The starting design was a 66-residue minibinder that laid two helices against a C-methyltransferase domain-containing protein from a Pelagibacterales bacterium.

Target sequence: MESRNIKLTKNLQKKIYKVRENVRKNILKLKSKNSKVIGYGSPAKATTALNFFGISSEIECIVEDNKLKHGKFLPGMNIPIVSRSEIKPKPDYALVLAWNFFDEIKKNNIDLAQKFINIKDLES

Starting binder sequence: QSFNISKSLWEFLDEVSEEVEKLEEEMDDGDEEEIWRRAAEIWAENFDKFIEEAVERMLEEEEEEE

Predicted structure:
């Protein structure tokens, strides 16, 4: 039982790290085509997700509705937080970092970017 | 239904982000480097618990299949 628990723990960690690597690689693939990629989501979701996946300067900026955050940067990252009105010209991708609200975000912001990608979909 | 690690991971990240959001609200215009440092502490404290709980669910499912 304890030996099995240790093995299950290691296997689980390995699967988690694989998801992390897949998301990271797929985001880097977007940037390798000289694409402009922005993020959409709260600073808290962006900070959590991008830190876990090891992504930083690959994202041009984070779009946030809260005016109090505009003009600031994600903690520990050089990624500015901006309003949607500052997004000109239209970027190639909007990476949605509020992964549970993808359809609503895309629907309400259809003109923000050429394509919308849910970060959750990049896990494979 | 078998345990889905991908679903659990995204739920975990969602939960951690909610704690970070509460931290940002409490610190208002606080030091962004300090927010990051405390966010890393939140991750460290919660990641081990997340792994333990996920293993417990997997073991429970195996017992139910027998």
């Amino acid at each position: 039982m304890e030996s099995r628990n240790i093995k299950l723990t290691k296997n689980l960690q390995k699967k988690i790290y694989k998801v992390r690597e897949n998301v990271r690689k797929n985001i880097l693939k977007l940037k390798s085509k000289n694409s402009k990629v922005i993020g959409y989501g709260s600073p808290a979701k962006a900070t959590t997700a991008l830190n876990f996946f090891g992504i930083s300067s690959e994202i041009e900026c984070i779009v946030e509705d809260n005016k109090l955050k505009h003009g600031k940067f994600l903690p520990g990252m050089n990624i500015p937080i901006v309003s949607r009105s500052e997004i000109k010209p239209k970027p190639d991708y909007a990476l949605v970092l509020a992964w549970n609200f993808f359809d609503e975000i895309k629907k309400n912001n259809i003109d923000l970017a050429q394509k919308f990608i849910n970060i959750k979909d990049l896990e494979s | 239904q078998s345990f889905n690690i991908s679903k659990s991971l995204w739920e975990f990240l969602d939960e951690v982000s909610e704690e970070v959001e509460k931290l940002e609200e409490e610190m208002d215009d606080g030091d962004e480097e300090e927010i990051w440092r405390r966010a890393a502490e939140i991750w460290a404290e919660n990641f081990d618990k997340f792994i333990e709980e996920a293993v417990e669910r997997m073991l429970e499912e195996e017992e139910e299949e027998e």

The binder's first helix set Leu9, Trp10 and Leu13 against an aromatic patch formed by target Phe52, Phe53 and Trp99, while its Asp14 paired with target Lys45. The second helix ran from target Pro75, past Phe52, to the target helix bearing Ile16, Leu12, Leu8 and Arg4. All structures and binding outcomes here were predicted, and none was measured.

## Candidate 1: D14E

The predicted effect of D14E on binding was neutral. In the first helix, Asp14 had formed a salt bridge with target Lys45 and a hydrogen bond to target Asn100. The longer glutamate kept only the salt bridge, suggesting that the hydrogen bond was dispensable. The starting design remained the running best.

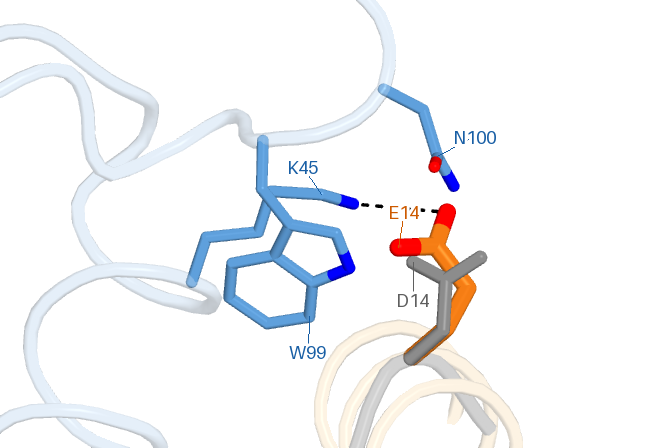
D14E beside target Lys45, Trp99 and Asn100, with the old side chain gray, the new one orange and target residues blue. Only one of the repeated predictions is pictured each time, with dashes for its possible hydrogen bonds; a bond that most other predictions lack is treated as absent in the text.

## Candidate 2: L9E/E32I/F50R/E62L

With L9E/E32I/F50R/E62L, the modelled hold on the target was far looser, and no reliable pose emerged. Binder Leu9 had rested against target Ile16, Val19 and Phe52, and binder Phe50 against Ile16. Binder Glu62 had paired with target Arg4, while Glu32 lay at the fringe. Placing two charges in a hydrophobic contact was a plausible cause, although no mutation was isolated.

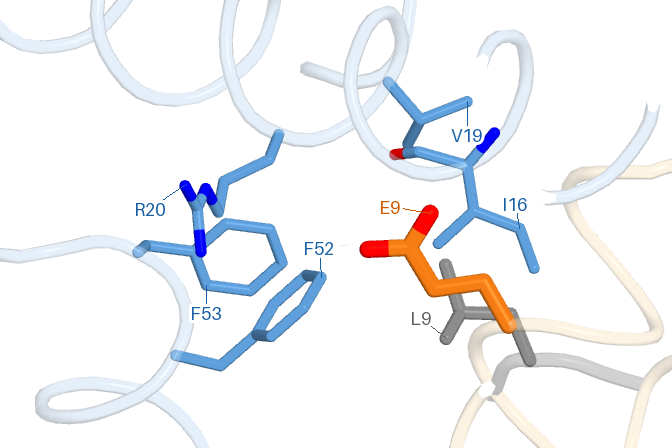
L9E with target Ile16, Val19, Arg20, Phe52 and Phe53.

## Candidate 3: W43R

W43R was predicted to make the binder bind more tightly. In the second helix, Trp43 had leaned on target Phe52, whereas arginine lay against the neighbouring Asn51. A flexible, polar side chain may have suited this border between aromatic and polar surface better than a bulky indole. The mutation was carried forward.

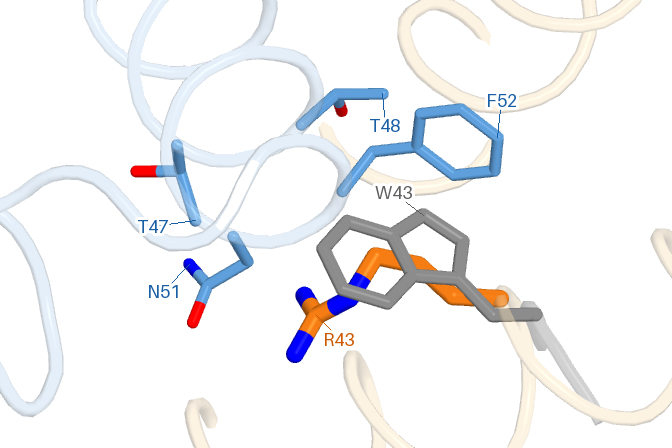
W43R with target Thr47, Thr48, Asn51 and Phe52.

## Candidate 4: R43Q

The R43Q variant was about level with the running best in predicted binding. Glutamine gave up the contact with target Asn51 and settled against Phe52. Neither the positive charge nor the Asn51 contact therefore seemed essential to the earlier gain. Arg43 was retained.

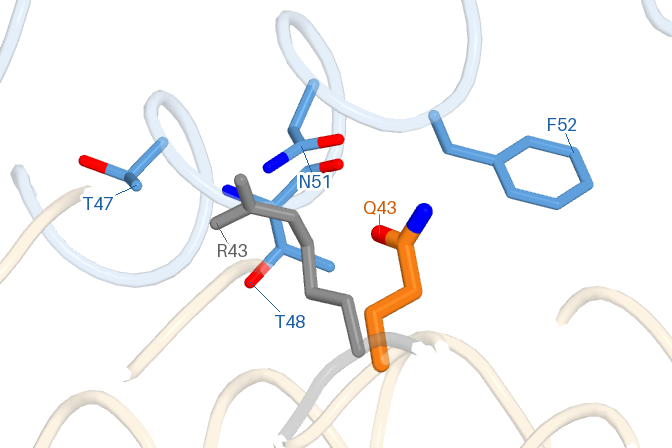
R43Q with target Thr47, Thr48, Asn51 and Phe52.

## Candidate 5: F50V

F50V was computed to be unfavorable for binding. The ring of Phe50 had reached from the second helix to target Ile16, and the smaller valine met target Phe52 instead. Lost hydrophobic coverage, or valine's poorer fit to a helix, could have explained the decline.

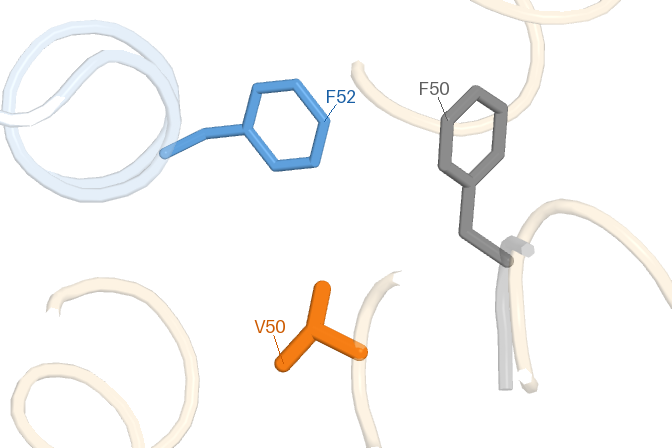
F50V near target Phe52, with the old binder laid onto the new pose.

## Candidate 6: I5L/S6A/L13I/L59E

I5L/S6A/L13I/L59E left the predicted hold far looser. On the binder, Ala6 lost serine's hydrogen bond to target Glu123, and Glu59 kept contact with target Leu8 but not Arg4 or Asn5. Yet Leu5 added target Ile16, and Ile13 added target Thr48 and Ala49 to its aromatic neighbours. Touching more residues did not ensure a better fit, and the loss could not be assigned to one mutation.

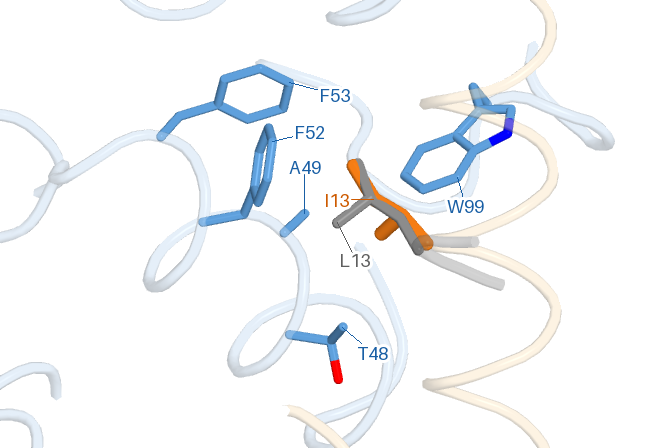
L13I among target Thr48, Ala49, Phe52, Phe53 and Trp99.

## Candidate 7: S6K/F47Y/D48Q/M58L

With S6K/F47Y/D48Q/M58L, the binder was expected to bind more tightly. Its Lys6 traded serine's hydrogen bond for packing against target Val19 and Glu123, plausibly a good setting for a long aliphatic chain with a positive tip. Tyr47 kept the old ring's contacts with target Ile16 and Phe52, position 48 still had no steady partner, and Leu58 only grazed target Leu8, where methionine had covered Leu8 and Leu12. Binder Arg43 also gained a hydrogen bond to target Asn51. All four mutations were carried forward, their separate contributions unresolved.

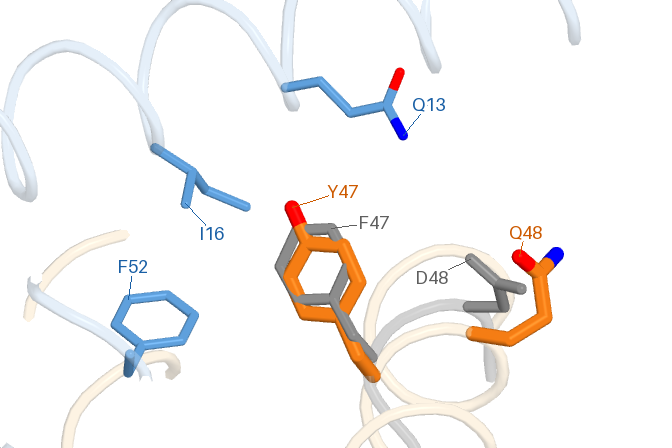
F47Y/D48Q with target Gln13, Ile16 and Phe52.

## Candidate 8: E24Y

The E24Y variant was a stronger predicted binder than the running best. Late in the first helix, Glu24 had touched only target Ala44. Tyrosine spread across target Pro43, Ala44 and Pro75 and hydrogen-bonded to Thr47, while binder Trp36 drew away from target Pro75 and Gly76. Aromatic rings pack well against proline, which, together with the new hydrogen bond, probably explained the gain. This candidate became the running best.

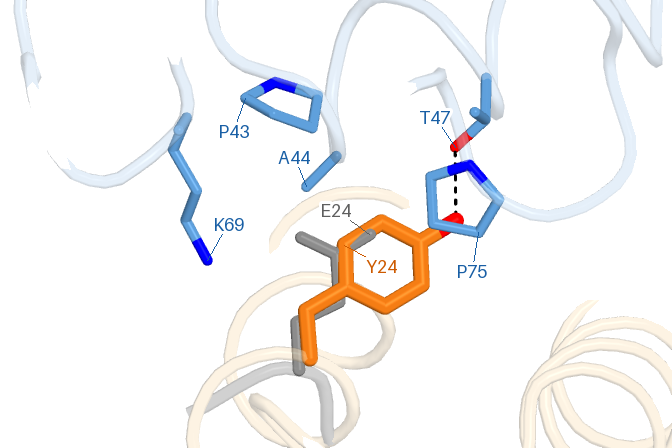
E24Y with target Pro43, Ala44, Thr47, Lys69 and Pro75.

## Candidate 9: I5L

I5L had a neutral effect on computed binding. Early in the first helix, leucine preserved isoleucine's contacts with target Leu12 and Ile16 and added Lys15. Either aliphatic shape apparently served, and Ile5 stayed.

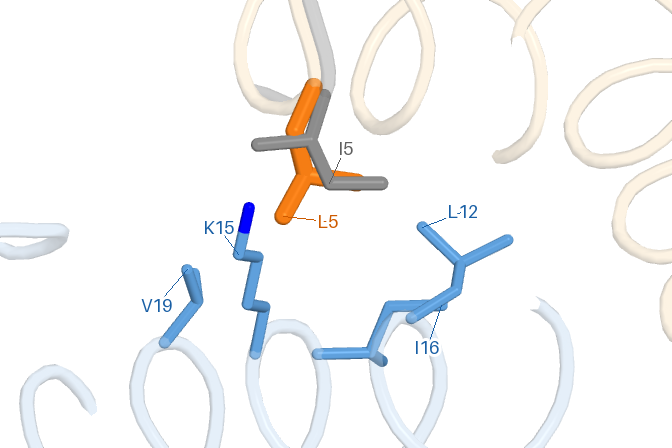
I5L with target Leu12, Lys15, Ile16 and Val19.

## Candidate 10: W36Q

After W36Q, the modelled hold was neither tighter nor looser. Trp36, in the second helix, had by now been only brushing target Gly76, and glutamine rested against the same residue. The large ring seemed to add little once binder Tyr24 covered target Pro75. The mutation was not kept.

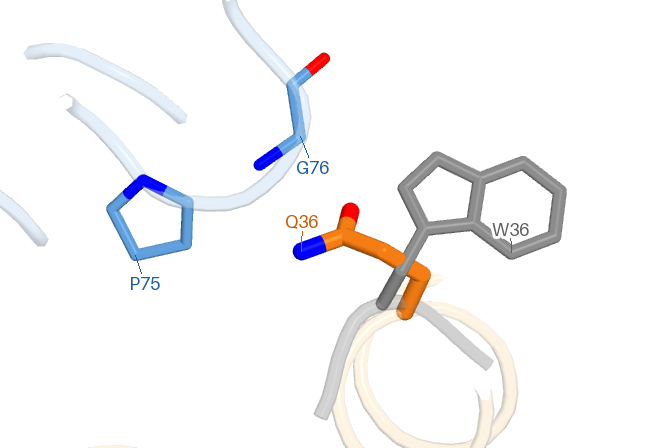
W36Q beside target Pro75 and Gly76.

## Candidate 11: E62L

With E62L, the binder was predicted to bind much like the running best. Late in the second helix, the salt bridge from Glu62 to target Arg4 gave way to leucine packing against Arg4 and Leu8. Binder Glu66 took over the ion pair, which may have offset the loss. Glu62 was retained.

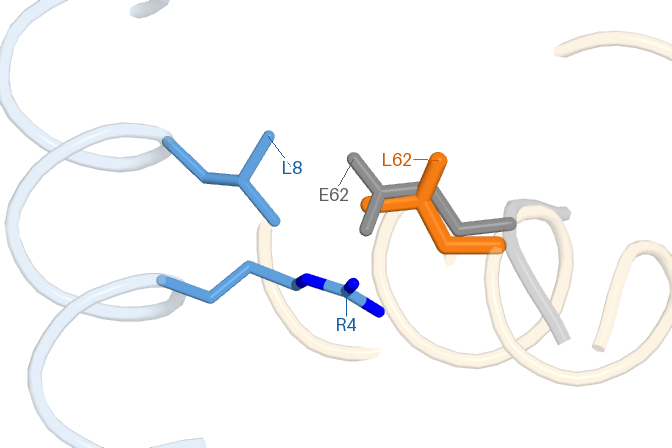
E62L beside target Arg4 and Leu8.

## Candidate 12: L59E

The L59E variant was essentially no different in predicted binding and was set aside. In the second helix, Leu59 had touched target Met1 and Leu8, whereas glutamate kept Leu8 and hydrogen-bonded to Asn5. With I5L also tolerated, suspicion for candidate 6 shifted toward S6A, L13I or a combined effect, although the background had since changed.

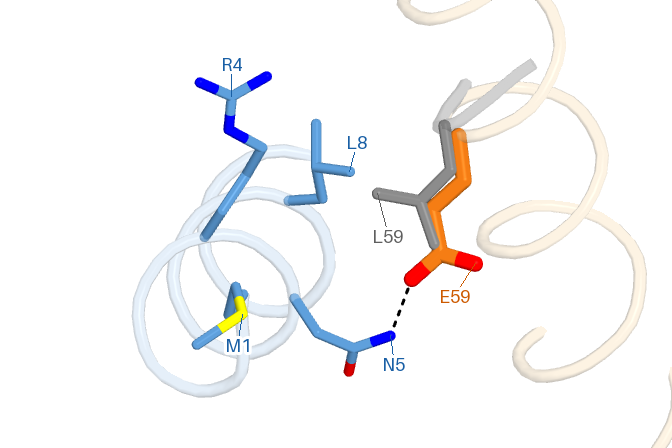
L59E with target Met1, Arg4, Asn5 and Leu8.

## Candidate 13: E11K

E11K was neutral for modelled binding. Neither glutamate nor lysine at this first-helix position made a lasting contact with the target, which probably explained why reversing the charge mattered so little. Glu11 stayed.

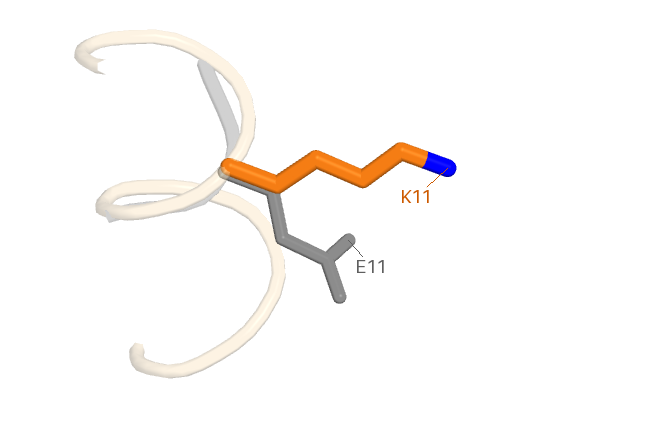
E11K, with no target residue close enough to be drawn.

## Candidate 14: A54P

A54P loosened the predicted hold. Ala54 had nestled against target Leu12, but proline scarcely reached target Thr9. The pose shifted, and binder Lys6 lost target Val19 and Glu123. Proline lacks the backbone amide hydrogen that a helix uses, so distortion of the second helix was a likely cause.

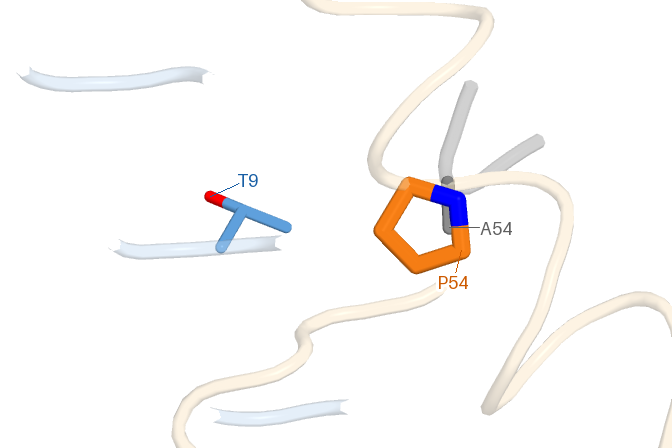
A54P near target Thr9, with the old binder laid onto the new pose.

## Candidate 15: D29G

With D29G, the binder was expected to bind about as well as the running best. The position lay in the loop between the helices and had no steady target partner before or after. The loop apparently tolerated glycine's flexibility, but the mutation was not adopted.

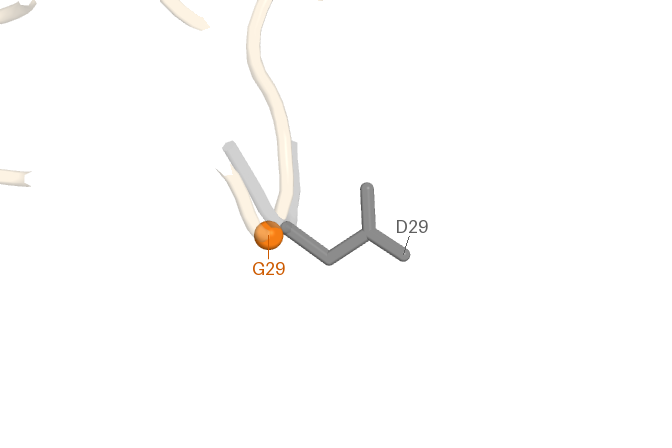
D29G, with no target residue near enough to be shown.

## Candidate 16: L59K

The L59K variant matched the running best in computed binding. Like glutamate before it, lysine gave up target Met1, kept Leu8 and hydrogen-bonded to Asn5. Tolerance of both charges suggested that an aliphatic stem beside target Leu8 was sufficient. Leu59 remained.

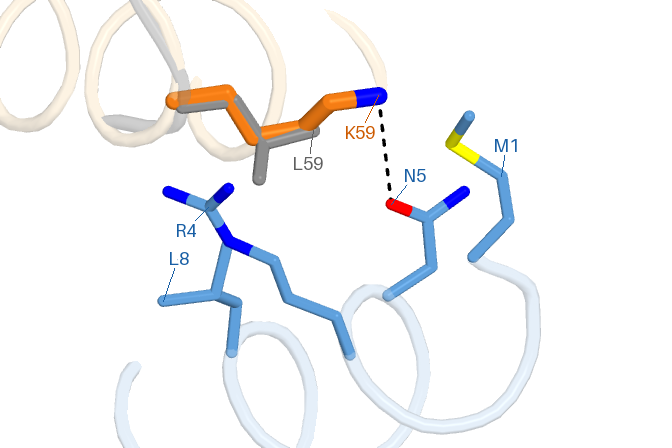
L59K with target Met1, Arg4, Asn5 and Leu8.

## Candidate 17: K6L/D28P/E33A/E62L

The predicted effect of K6L/D28P/E33A/E62L was unfavorable. Binder Leu6 kept target Glu123 but lost Val19, and Leu62 touched target Arg4 without a salt bridge. Binder positions 28 and 33 still made little or no contact. Elsewhere, the hydrogen bonds from binder Tyr24 to target Thr47 and from binder Arg43 to target Asn51 disappeared. Since E62L alone had been neutral, the other mutations or the combination were implicated, with the lost positive charge near Glu123 one possible cause.

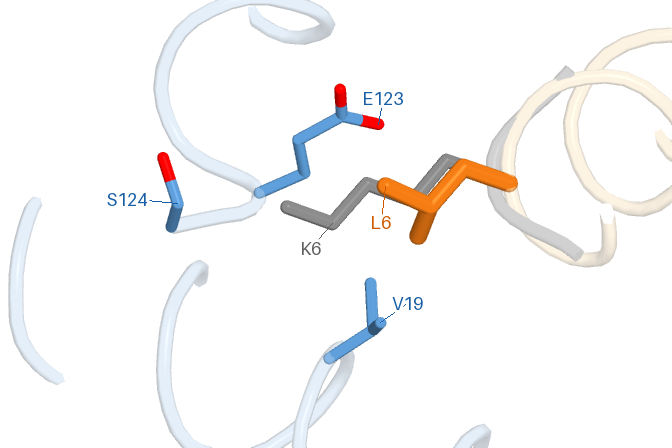
K6L with target Val19, Glu123 and Ser124.

## Candidate 18: R43A/I51V/V55T/L59V

With R43A/I51V/V55T/L59V, the modelled hold was far looser. Along the second helix, Ala43 lost target Asn51, Val51 met target Gln13 instead of Leu12, and Val59 kept only target Leu8. Thr55 replaced valine's packing against target Asn5, Leu8 and Thr9 with a hydrogen bond to Thr9. Thinner packing along this face probably outweighed the new polar contacts, including a salt bridge from binder Asp29 to target Lys72.

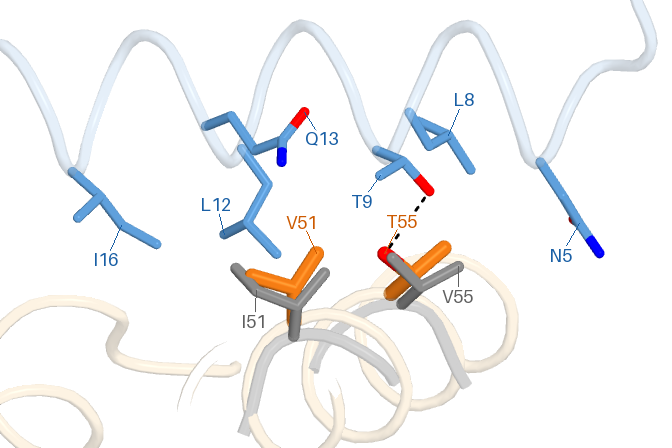
I51V/V55T with target Asn5, Leu8, Thr9, Leu12, Gln13 and Ile16.

## Candidate 19: R43P

R43P was predicted to make the binder bind more loosely. Arginine's hydrogen bond and packing with target Asn51 vanished, and proline only skimmed target Phe52. Because glutamine had earlier managed without Asn51, helix strain or the lack of any substantial contact seemed the better explanation.

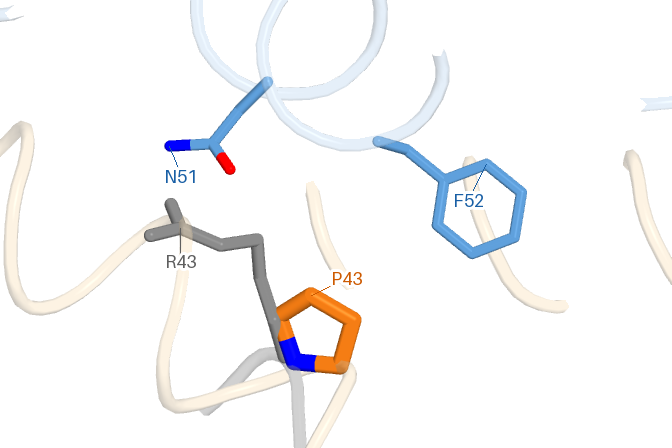
R43P beside target Asn51 and Phe52.

## The final design and the target's preferences

The overall best was candidate 8, which carried S6K/E24Y/W43R/F47Y/D48Q/M58L. Its interface was confidently modelled, and its predicted binding was far better than that of the starting design.

Final binder sequence: QSFNIKKSLWEFLDEVSEEVEKLYEEMDDGDEEEIWRRAAEIRAENYQKFIEEAVERLLEEEEEEE

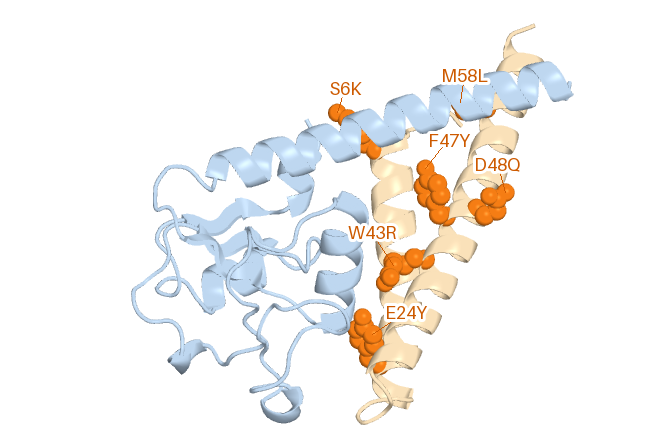
The final complex, with the target pale blue, the binder pale orange and side chains that differ from the start as orange spheres.

The predictions favored a broad hydrophobic face. Binder Leu9, Trp10 and Leu13 covered the patch of target Phe52, Phe53 and Trp99, with aromatic rings at binder positions 47 and 50 against target Ile16. Aliphatic side chains at binder positions 5, 51, 54 and 55 lined target Leu8 and Leu12, although several of these core positions were never varied alone.

Around that face, the predictions favored tyrosine at binder position 24 for target Pro43, Thr47 and Pro75, and arginine or glutamine at position 43. Either acidic residue served at position 14 opposite target Lys45, while lysine at position 6 was supported only by grouped mutations. Binder positions 11, 29, 36, 59 and 62 tolerated the single mutations tried. The changes to avoid were proline within the second helix, shrinking Phe50 to valine and, on evidence from grouped mutations, putting charges into the hydrophobic face or trimming several of the second helix's contact residues at once.